Engineer: The target is S-adenosylmethionine decarboxylase proenzyme from the TACK group, possibly a single domain of it: MRELGRHLILEFFECDPRVLNDMKLLENMLLKAAEKAEVKVVGKAFHKFAPQGVTGIIIVAESHFSIHTWPEYGYAAIDIFTCGNTAKPEKAYEEIEKVLKPKRVSMTEMKRGIIEVAEEIKVVRRA

The starting binder is a nanobody: QLQLQESGPGLVKPSETLSLTCTVSGGSIGFSPVRLGWIRQPPGKGLEWIGHINAKGDTNYNPSLENRVTISVDTSKNQFSLKLSSVTAADTAVYYCARSNSYRRDSAEVPFDYRGQGTLVTVSS

Structure prediction before any mutation:
């Protein structure tokens, strides 16, 4: 049985509030993380809330990277969801950790799309 | 399913080096936040942490053991190891390998989420 994707669900604690509130910095961070993970970016959306906090997502051909920040708690919720055999989500994680520099991290890894099939199906998705 | 399995000699002579390997299956050890560790339980006593390592090779050792302990990782084999030098009878214990998916940068101790079944190592002539 082979999963369709890997989903890293990350809790970053005790980050610098100024970094968590910098939407352009966070956008550049996620774009660089996608480059390091060797996934193709096909879209993005970022929003900065009043008085603070950022929600951002990049859409990749394999899935998505997303972040939601609460600068008032020094906290970020991060998703790294990748599909296929060629993505390197560990490299995306390393870039994000380098930029956000959390003092405490918790991670859950989920295998997504565990599907039982009678015979192997080969479909190549095109962006 | 994620599984951890200890392997190595069950009998080690005094003054020699205790050497154990943990093989991890059902999950990669190549992630930075993953901590890979060793704990032991001497007969009739509580658990004692030995140390841990991450995929980058950053180690933290129990200060009472640090001059005799080496923990190493081989991500290509999905394995990590313990070497404890100059053993005495006091090092007789059940040894467990363990894994945590969380860490604090300002703390040497981690809560291990997963643990192997353990292997008894006896230090005796």
């Amino acid at each position: 049985m082979r999963e369709l994707g890997r989903h890293l669900i990350l809790e970053f604690f005790e980050c610098d509030p100024r970094v968590l509130n910098d939407m352009k910095l966070l956008e550049n961070m996620l774009l660089k993380a996608a480059e390091k993970a060797e996934v193709k970016v096909v879209g993005k959306a970022f929003h900065k809330f009043a008085p603070q906090g950022v929600t951002g997502i990049i859409i990749v051909a394999e899935s998505h990277f997303s972040i939601h920040t609460w600068p008032e708690y020094g906290y970020a919720a991060i998703d790294i969801f990748t599909c296929g055999n060629t993505a390197k989500p560990e490299k995306a994680y390393e870039e994000i950790e380098k930029v956000l520099k959390p003092k405490r991290v918790s991670m859950t890894e989920m295998k997504r799309g565990i599907i039982e099939v009678a015979e192997e199906i080969k479909v190549v998705r095109r962006a | 399913q994620l599984q951890l399995q200890e392997s190595g000699p069950g009998l080690v002579k005094p003054s020699e080096t205790l050497s154990l390997t943990c093989t991890v299956s059902g999950g990669s050890i190549g992630f930075s936040p993953v901590r890979l560790g060793w704990i032991r339980q001497p007969p009739g006593k509580g658990l004692e942490w030995i140390g841990h390592i991450n995929a980058k090779g950053d180690t933290n050792y129990n200060p009472s053991l640090e001059n005799r302990v080496t923990i190493s990782v081989d991500t290509s084999k999905n394995q990590f190891s313990l070497k404890l030098s100059s053993v005495t009878a006091a090092d007789t214990a059940v040894y467990y390998c363990a894994r945590s998916n969380s860490y604090r940068r300002d703390s040497a101790e981690v809560p291990f989420d997963y643990r192997g079944q353990g292997t008894l190592v006896t230090v005796s002539s």

How does it sit?

Analyst: Every structure and outcome here comes from computational prediction, with nothing measured in an assay. Numbering is sequential along each chain, without an antibody scheme.

The binder's CDR3 loop runs along a target strand, with Asn101, Tyr103 and Arg105 making backbone hydrogen bonds to target Met107, Val105 and Lys103, respectively. In CDR1, Phe31 lies against target Arg6, Leu8, Glu90, Met107 and Glu109, while Ser32 and Pro33 meet Tyr93 on a target helix.

Engineer: Trial 1 combines Thr59Ala in CDR2 with Arg104Tyr, Ala108Pro and Glu109Pro in CDR3. What happens?

Analyst: It scores below the start, which remains the working design. The variant cannot be placed reliably on the target. Of the replaced residues, only binder Arg104 has steady contacts, including a salt bridge to target Glu14. Losing that could matter, or the prolines could distort the loop, but the effects cannot be separated.

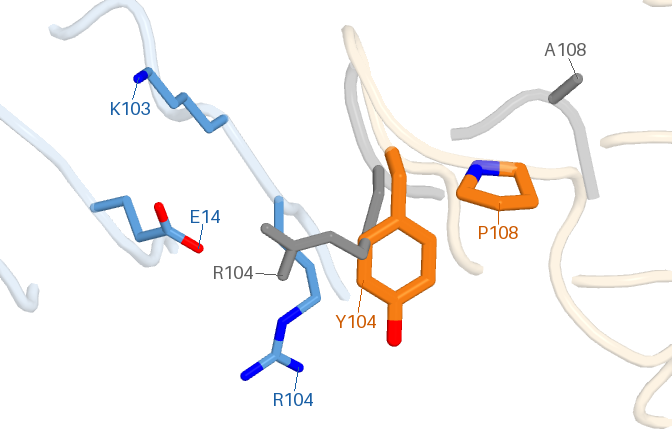
Arg104Tyr and Ala108Pro near target Glu14, Lys103 and Arg104, with old side chains gray, new ones orange and target residues blue. Dashes in these pictures mark polar contacts in a single prediction; the description keeps to bonds found in a majority of the models.

Engineer: Trial 2 is Pro33Val, in CDR1.

Analyst: That scores far above the start and becomes the working design. Valine keeps proline's contacts with target Tyr93 and Met107 and also reaches Val105, so its branched side chain probably fits this hydrophobic patch between helix and strand more fully. Elsewhere, binder Ser28 gains a hydrogen bond to target Glu90, and Phe31 leaves target Arg6.

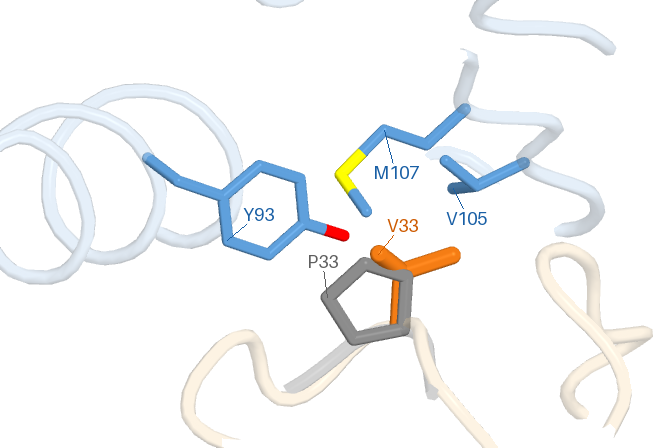
Pro33Val with target Tyr93, Val105 and Met107.

Engineer: What about Ser28Tyr, in the same loop, for trial 3?

Analyst: It scores above the working design and is kept. Serine's hydrogen bond to target Glu90 and its backbone bond to target Glu109 give way to a ring resting against Glu90. Binder Lys56 also loses a salt bridge to target Glu97. The broad aromatic surface may outweigh those polar contacts.

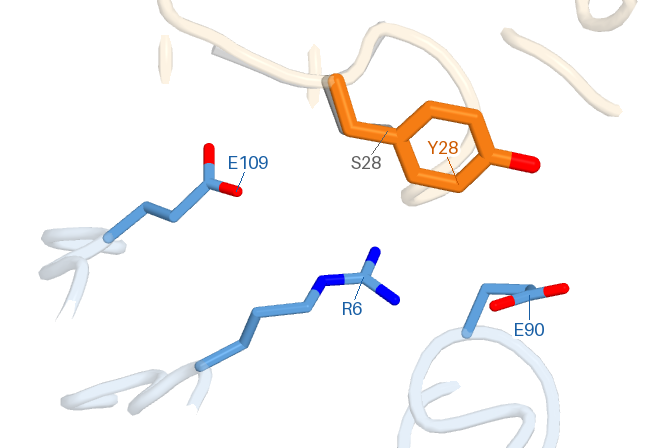
Ser28Tyr with target Arg6, Glu90 and Glu109.

Engineer: Trial 4 puts Tyr103Leu into CDR3.

Analyst: The variant scores below the working design. Leucine retains the backbone bond to target Val105, but loses tyrosine's packing there and its hydrogen bond to target Glu97. New hydrogen bonds from binder Tyr28, Ser32 and Asn101 apparently do not compensate, and tyrosine stays.

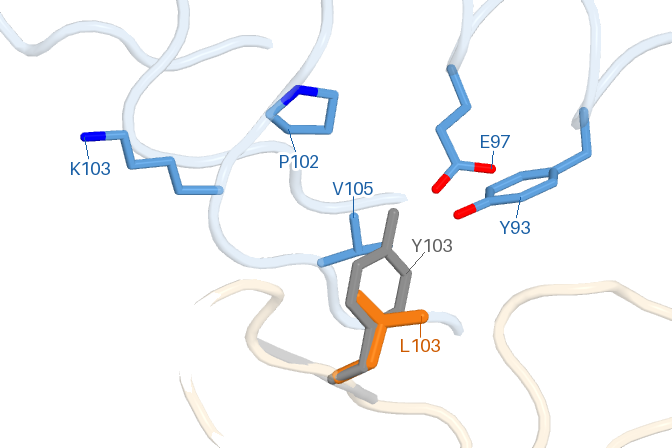
Tyr103Leu among target Tyr93, Glu97, Pro102, Lys103 and Val105.

Engineer: Trial 5 has Lys56Arg in CDR2, plus Arg104Asp, Ser107Arg and Asp113Glu in CDR3.

Analyst: Together they score above the working design, and all four carry forward. Where Lys56 only rests against target Glu94, arginine forms salt bridges with Glu94 and Glu97. Binder Ser32 gains a hydrogen bond to Glu94 too.

Binder Asp104 gives up the salt bridge to target Glu14 but still contacts target Arg104, now without two positive charges side by side. Binder positions 107 and 113 make no steady contact before or after. Better charge matching is a plausible reason, though no single substitution can take the credit.

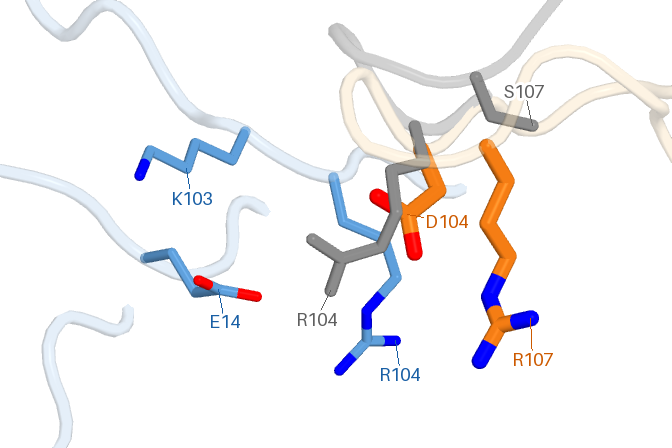
Arg104Asp and Ser107Arg with target Glu14, Lys103 and Arg104.

Engineer: How does Asn101Met, in CDR3, fare in trial 6?

Analyst: It scores below the working design and is dropped. Both residues make the backbone bond to target Met107 and lie against it, so the contacts do not explain the difference.

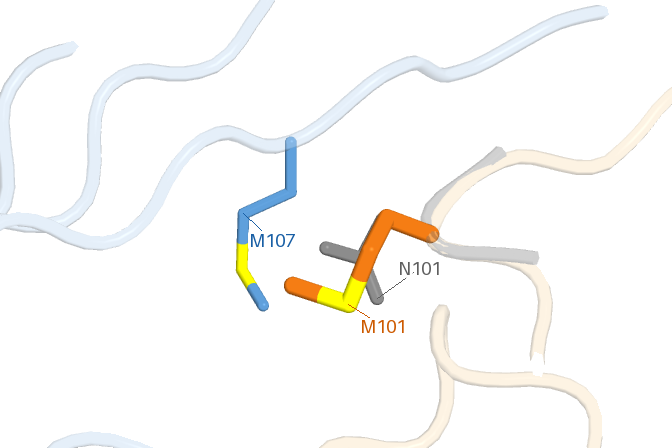
Asn101Met beside target Met107.

Engineer: And Val34Ile, in CDR1, for trial 7?

Analyst: It scores about level, so valine stays. Isoleucine turns a glancing touch on target Met107 into fuller packing, with no evident predicted benefit.

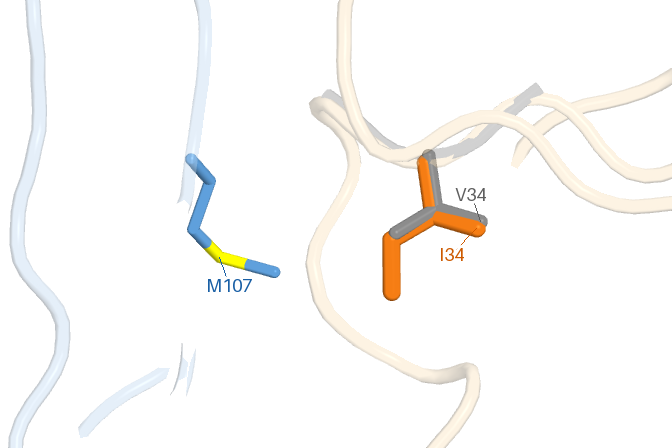
Val34Ile beside target Met107.

Engineer: Trial 8 is Tyr103Glu.

Analyst: This one scores far below the working design. The backbone bond to target Val105 survives, but the packing goes, and a negative charge now sits near target Glu97 where tyrosine offers a hydrogen bond. Repulsion probably adds to the cost of losing the ring. Despite new hydrogen bonds elsewhere, binder Ser32 and Arg56 lose their bonds to target Glu94, and Ser102 comes off target Ser106.

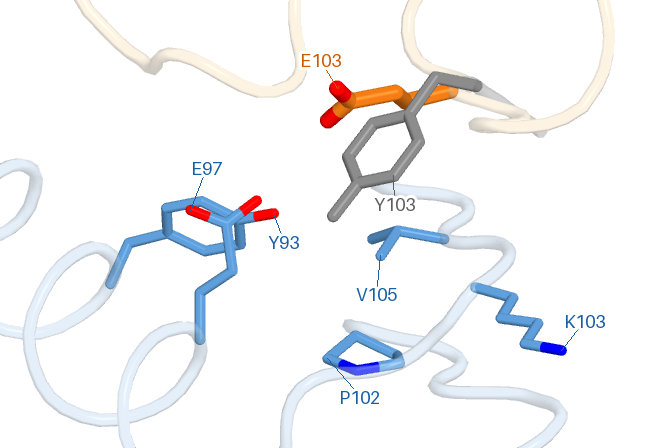
Tyr103Glu among target Tyr93, Glu97, Pro102, Lys103 and Val105.

Engineer: What does Ser102Thr, in CDR3, do in trial 9?

Analyst: It scores below the working design. Serine sits against target Ser106, whereas threonine only grazes Val105 and Ser106. Binder Arg105 also loses its hydrogen bond to the backbone of target Pro102. The added methyl group may nudge the loop away from the strand.

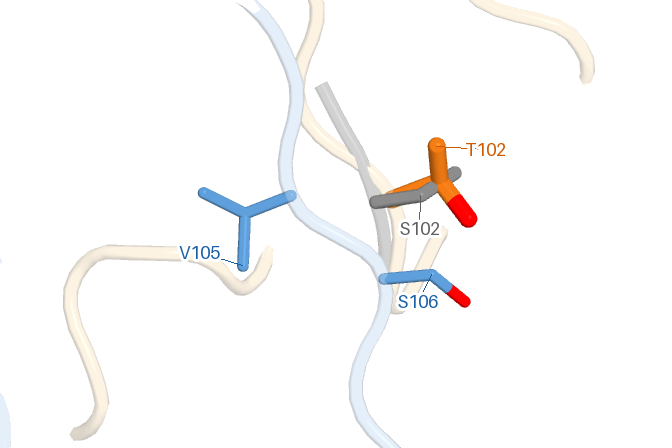
Ser102Thr with target Val105 and Ser106.

Engineer: Trial 10 is Val33Ile.

Analyst: Isoleucine scores below valine, which is retained. It keeps the contacts with target Tyr93, Val105 and Met107 and adds Ser106, but binder Ser32 and Arg56 lose their bonds to target Glu94. Perhaps the extra bulk shifts the binder against the helix, so that a local gain costs contacts nearby.

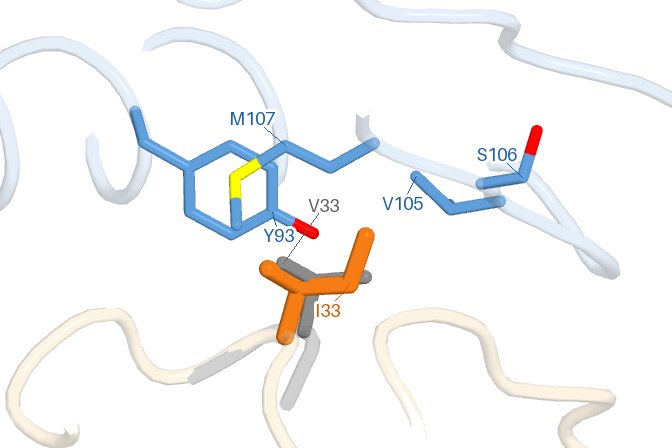
Val33Ile with target Tyr93, Val105, Ser106 and Met107.

Engineer: Trial 11 changes CDR1 with Gly26Arg, Gly27Ser, Tyr28Gly and Gly30Ile.

Analyst: The set scores far below the working design, and no dependable binding arrangement emerges. Beforehand, Tyr28 lies against target Glu90, while binder glycines 26, 27 and 30 brush target Lys111, Glu109 and Glu90, respectively. Removing the ring could hurt, as could replacing glycines, which allow backbone shapes that other residues resist.

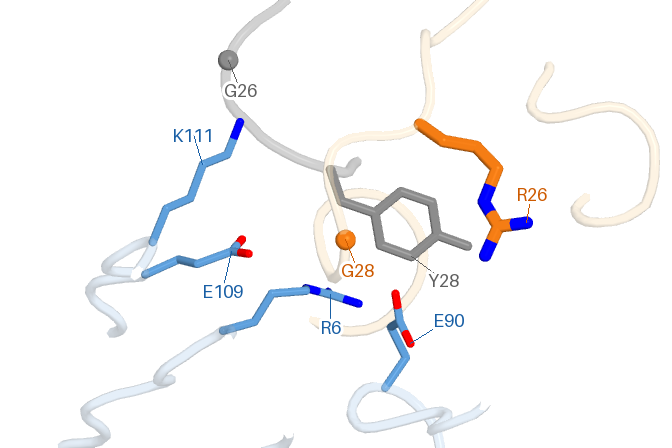
Tyr28Gly and Gly26Arg with target Arg6, Glu90, Glu109 and Lys111.

Engineer: What comes of Tyr103Gln in trial 12?

Analyst: It scores below the working design. Like tyrosine, glutamine hydrogen-bonds to target Glu97 and keeps both the backbone bond and the packing with target Val105. Only binder Ser102's contact with target Ser106 disappears. The contacts say little here, though a rigid ring may fill the site better than a flexible chain.

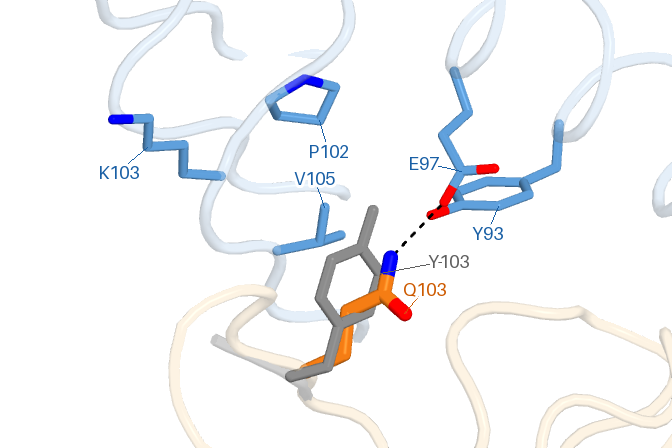
Tyr103Gln among target Tyr93, Glu97, Pro102, Lys103 and Val105.

Engineer: Trial 13 is Asn101Asp.

Analyst: The two score about the same, and asparagine stays. The backbone bond and packing with target Met107 persist. Considering methionine's result, this position may respond more to size and shape than to charge.

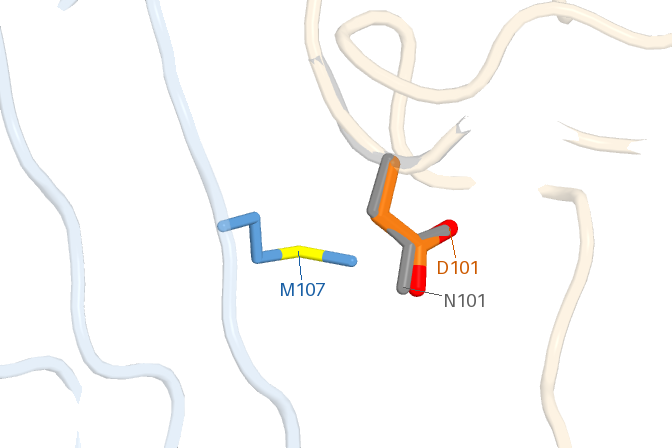
Asn101Asp beside target Met107.

Engineer: Trial 14 groups Val34Ile, Ser102His, Tyr103Thr and Asp104Trp.

Analyst: They score far below the working design. Ile34 presses on target Met107, His102 adds a hydrogen bond to target Ser106, and Trp104 still meets target Arg104, without aspartate's complementary charge. Thr103 holds target Val105 but loses the bond to Glu97. Binder Asn101 stops packing against target Met107, and Arg105 loses its bond to target Pro102. Since Val34Ile alone changes little, the CDR3 substitutions are the likelier cause.

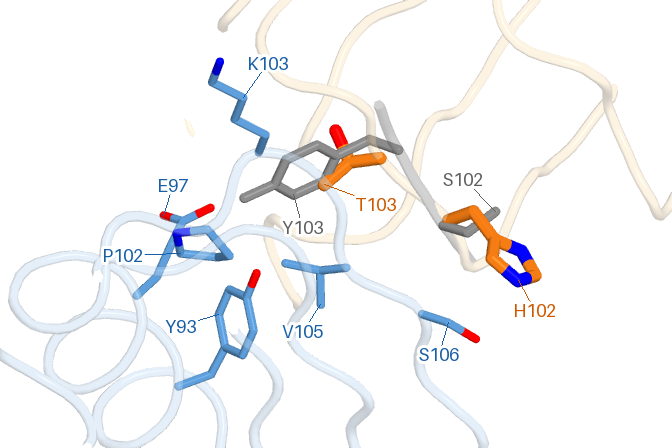
Tyr103Thr and Ser102His with target Tyr93, Glu97, Pro102, Lys103, Val105 and Ser106.

Engineer: Trial 15 brings Phe31His, Asn101Val, Ser102Ile and Arg105Pro.

Analyst: That scores far below the working design, and the variant's placement is uncertain. In the working design, Phe31 nestles against target Leu8, Pro89, Glu90 and Met107, a largely hydrophobic surface that may suit histidine less. Proline lacks an amide hydrogen, so it could disrupt the backbone pairing between binder Arg105 and target Lys103. Neither idea is isolated from the changes at 101 and 102.

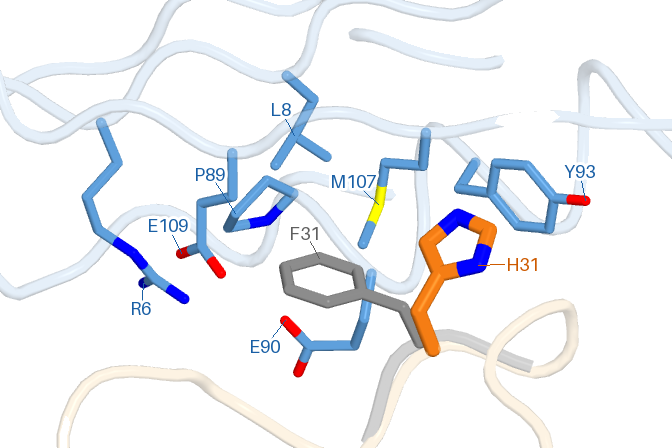
Phe31His, laid onto the earlier design's pose, with target Arg6, Leu8, Pro89, Glu90, Tyr93, Met107 and Glu109.

Engineer: How about Val34Phe in trial 16?

Analyst: It scores roughly even with the working design and is not adopted. The ring settles against target Met107, which valine only skims, while binder Asn101 loses its packing there. One contact may simply replace another.

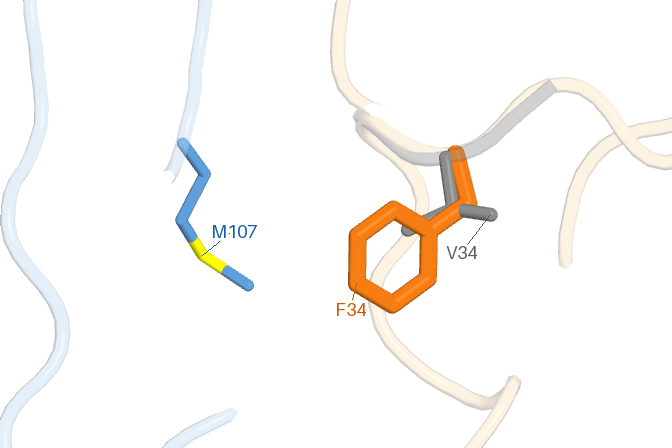
Val34Phe beside target Met107.

Engineer: Trial 17 applies Tyr28Ser, Val33Pro, Arg56Lys and Asp104Arg.

Analyst: Restoring these starting residues scores far below the working design. Ser28 trades packing on target Glu90 for a backbone bond to target Glu109. Pro33 keeps only target Tyr93, and Lys56 lacks the salt bridges to target Glu94 and Glu97. Binder Arg104 regains target Glu14 but again sits near the like charge of target Arg104. Binder Arg107 and Glu113 are still present, which suggests they cannot sustain the earlier gains by themselves.

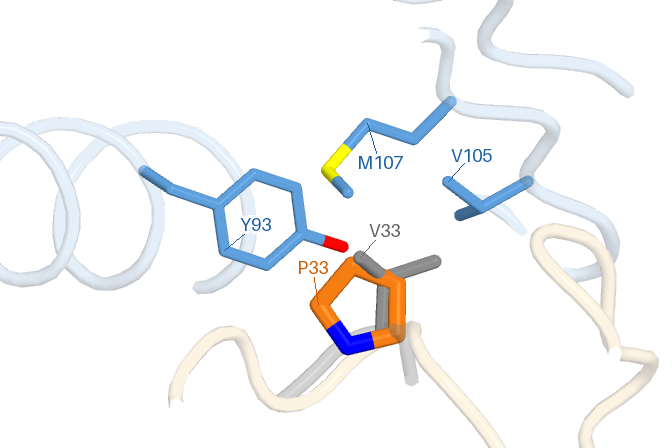
Val33Pro with target Tyr93, Val105 and Met107.

Engineer: Which design comes out best overall?

Analyst: The one from trial 5, carrying Ser28Tyr, Pro33Val, Lys56Arg, Arg104Asp, Ser107Arg and Asp113Glu. It scores far above the start, with a confidently predicted interface.

Its sequence is: QLQLQESGPGLVKPSETLSLTCTVSGGYIGFSVVRLGWIRQPPGKGLEWIGHINARGDTNYNPSLENRVTISVDTSKNQFSLKLSSVTAADTAVYYCARSNSYDRDRAEVPFEYRGQGTLVTVSS

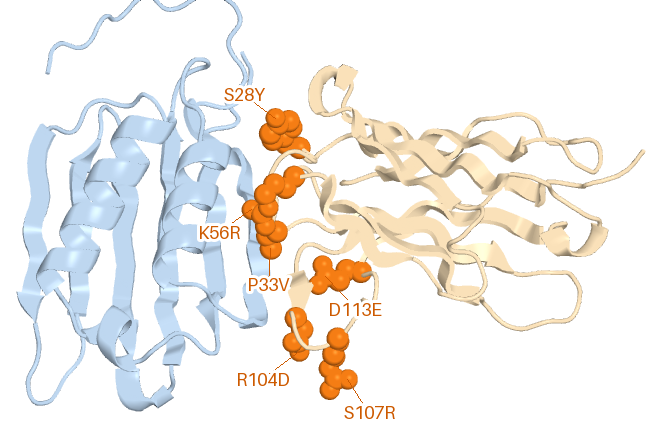
The final complex, with the target pale blue, the binder pale orange and side chains that differ from the start as orange spheres.

Engineer: So what does this target want from a binder?

Analyst: The predictions favor a CDR3 that pairs its backbone with the target strand through binder positions 101, 103 and 105. Along it, they prefer compact asparagine or aspartate at 101, small serine at 102, and tyrosine at 103, which both covers target Val105 and bonds to target Glu97.

In CDR1, they favor valine at 33, the clearest single gain, against target Tyr93, Val105 and Met107. Tyrosine at 28 suits the surface at target Glu90, and Phe31 covers the neighboring hydrophobic patch, though it is never varied alone. Arginine at 56 facing the acidic helix and aspartate at 104 facing target Arg104 appear suitable, on evidence from grouped substitutions only.

The predictions argue against a negative charge at binder position 103, proline or extra bulk at 33, and larger side chains at 101 or 102. More tentatively, they discourage new prolines in CDR3 and wholesale replacement of the glycine-rich stretch of CDR1. Enlarging position 34 adds contact but brings no predicted gain.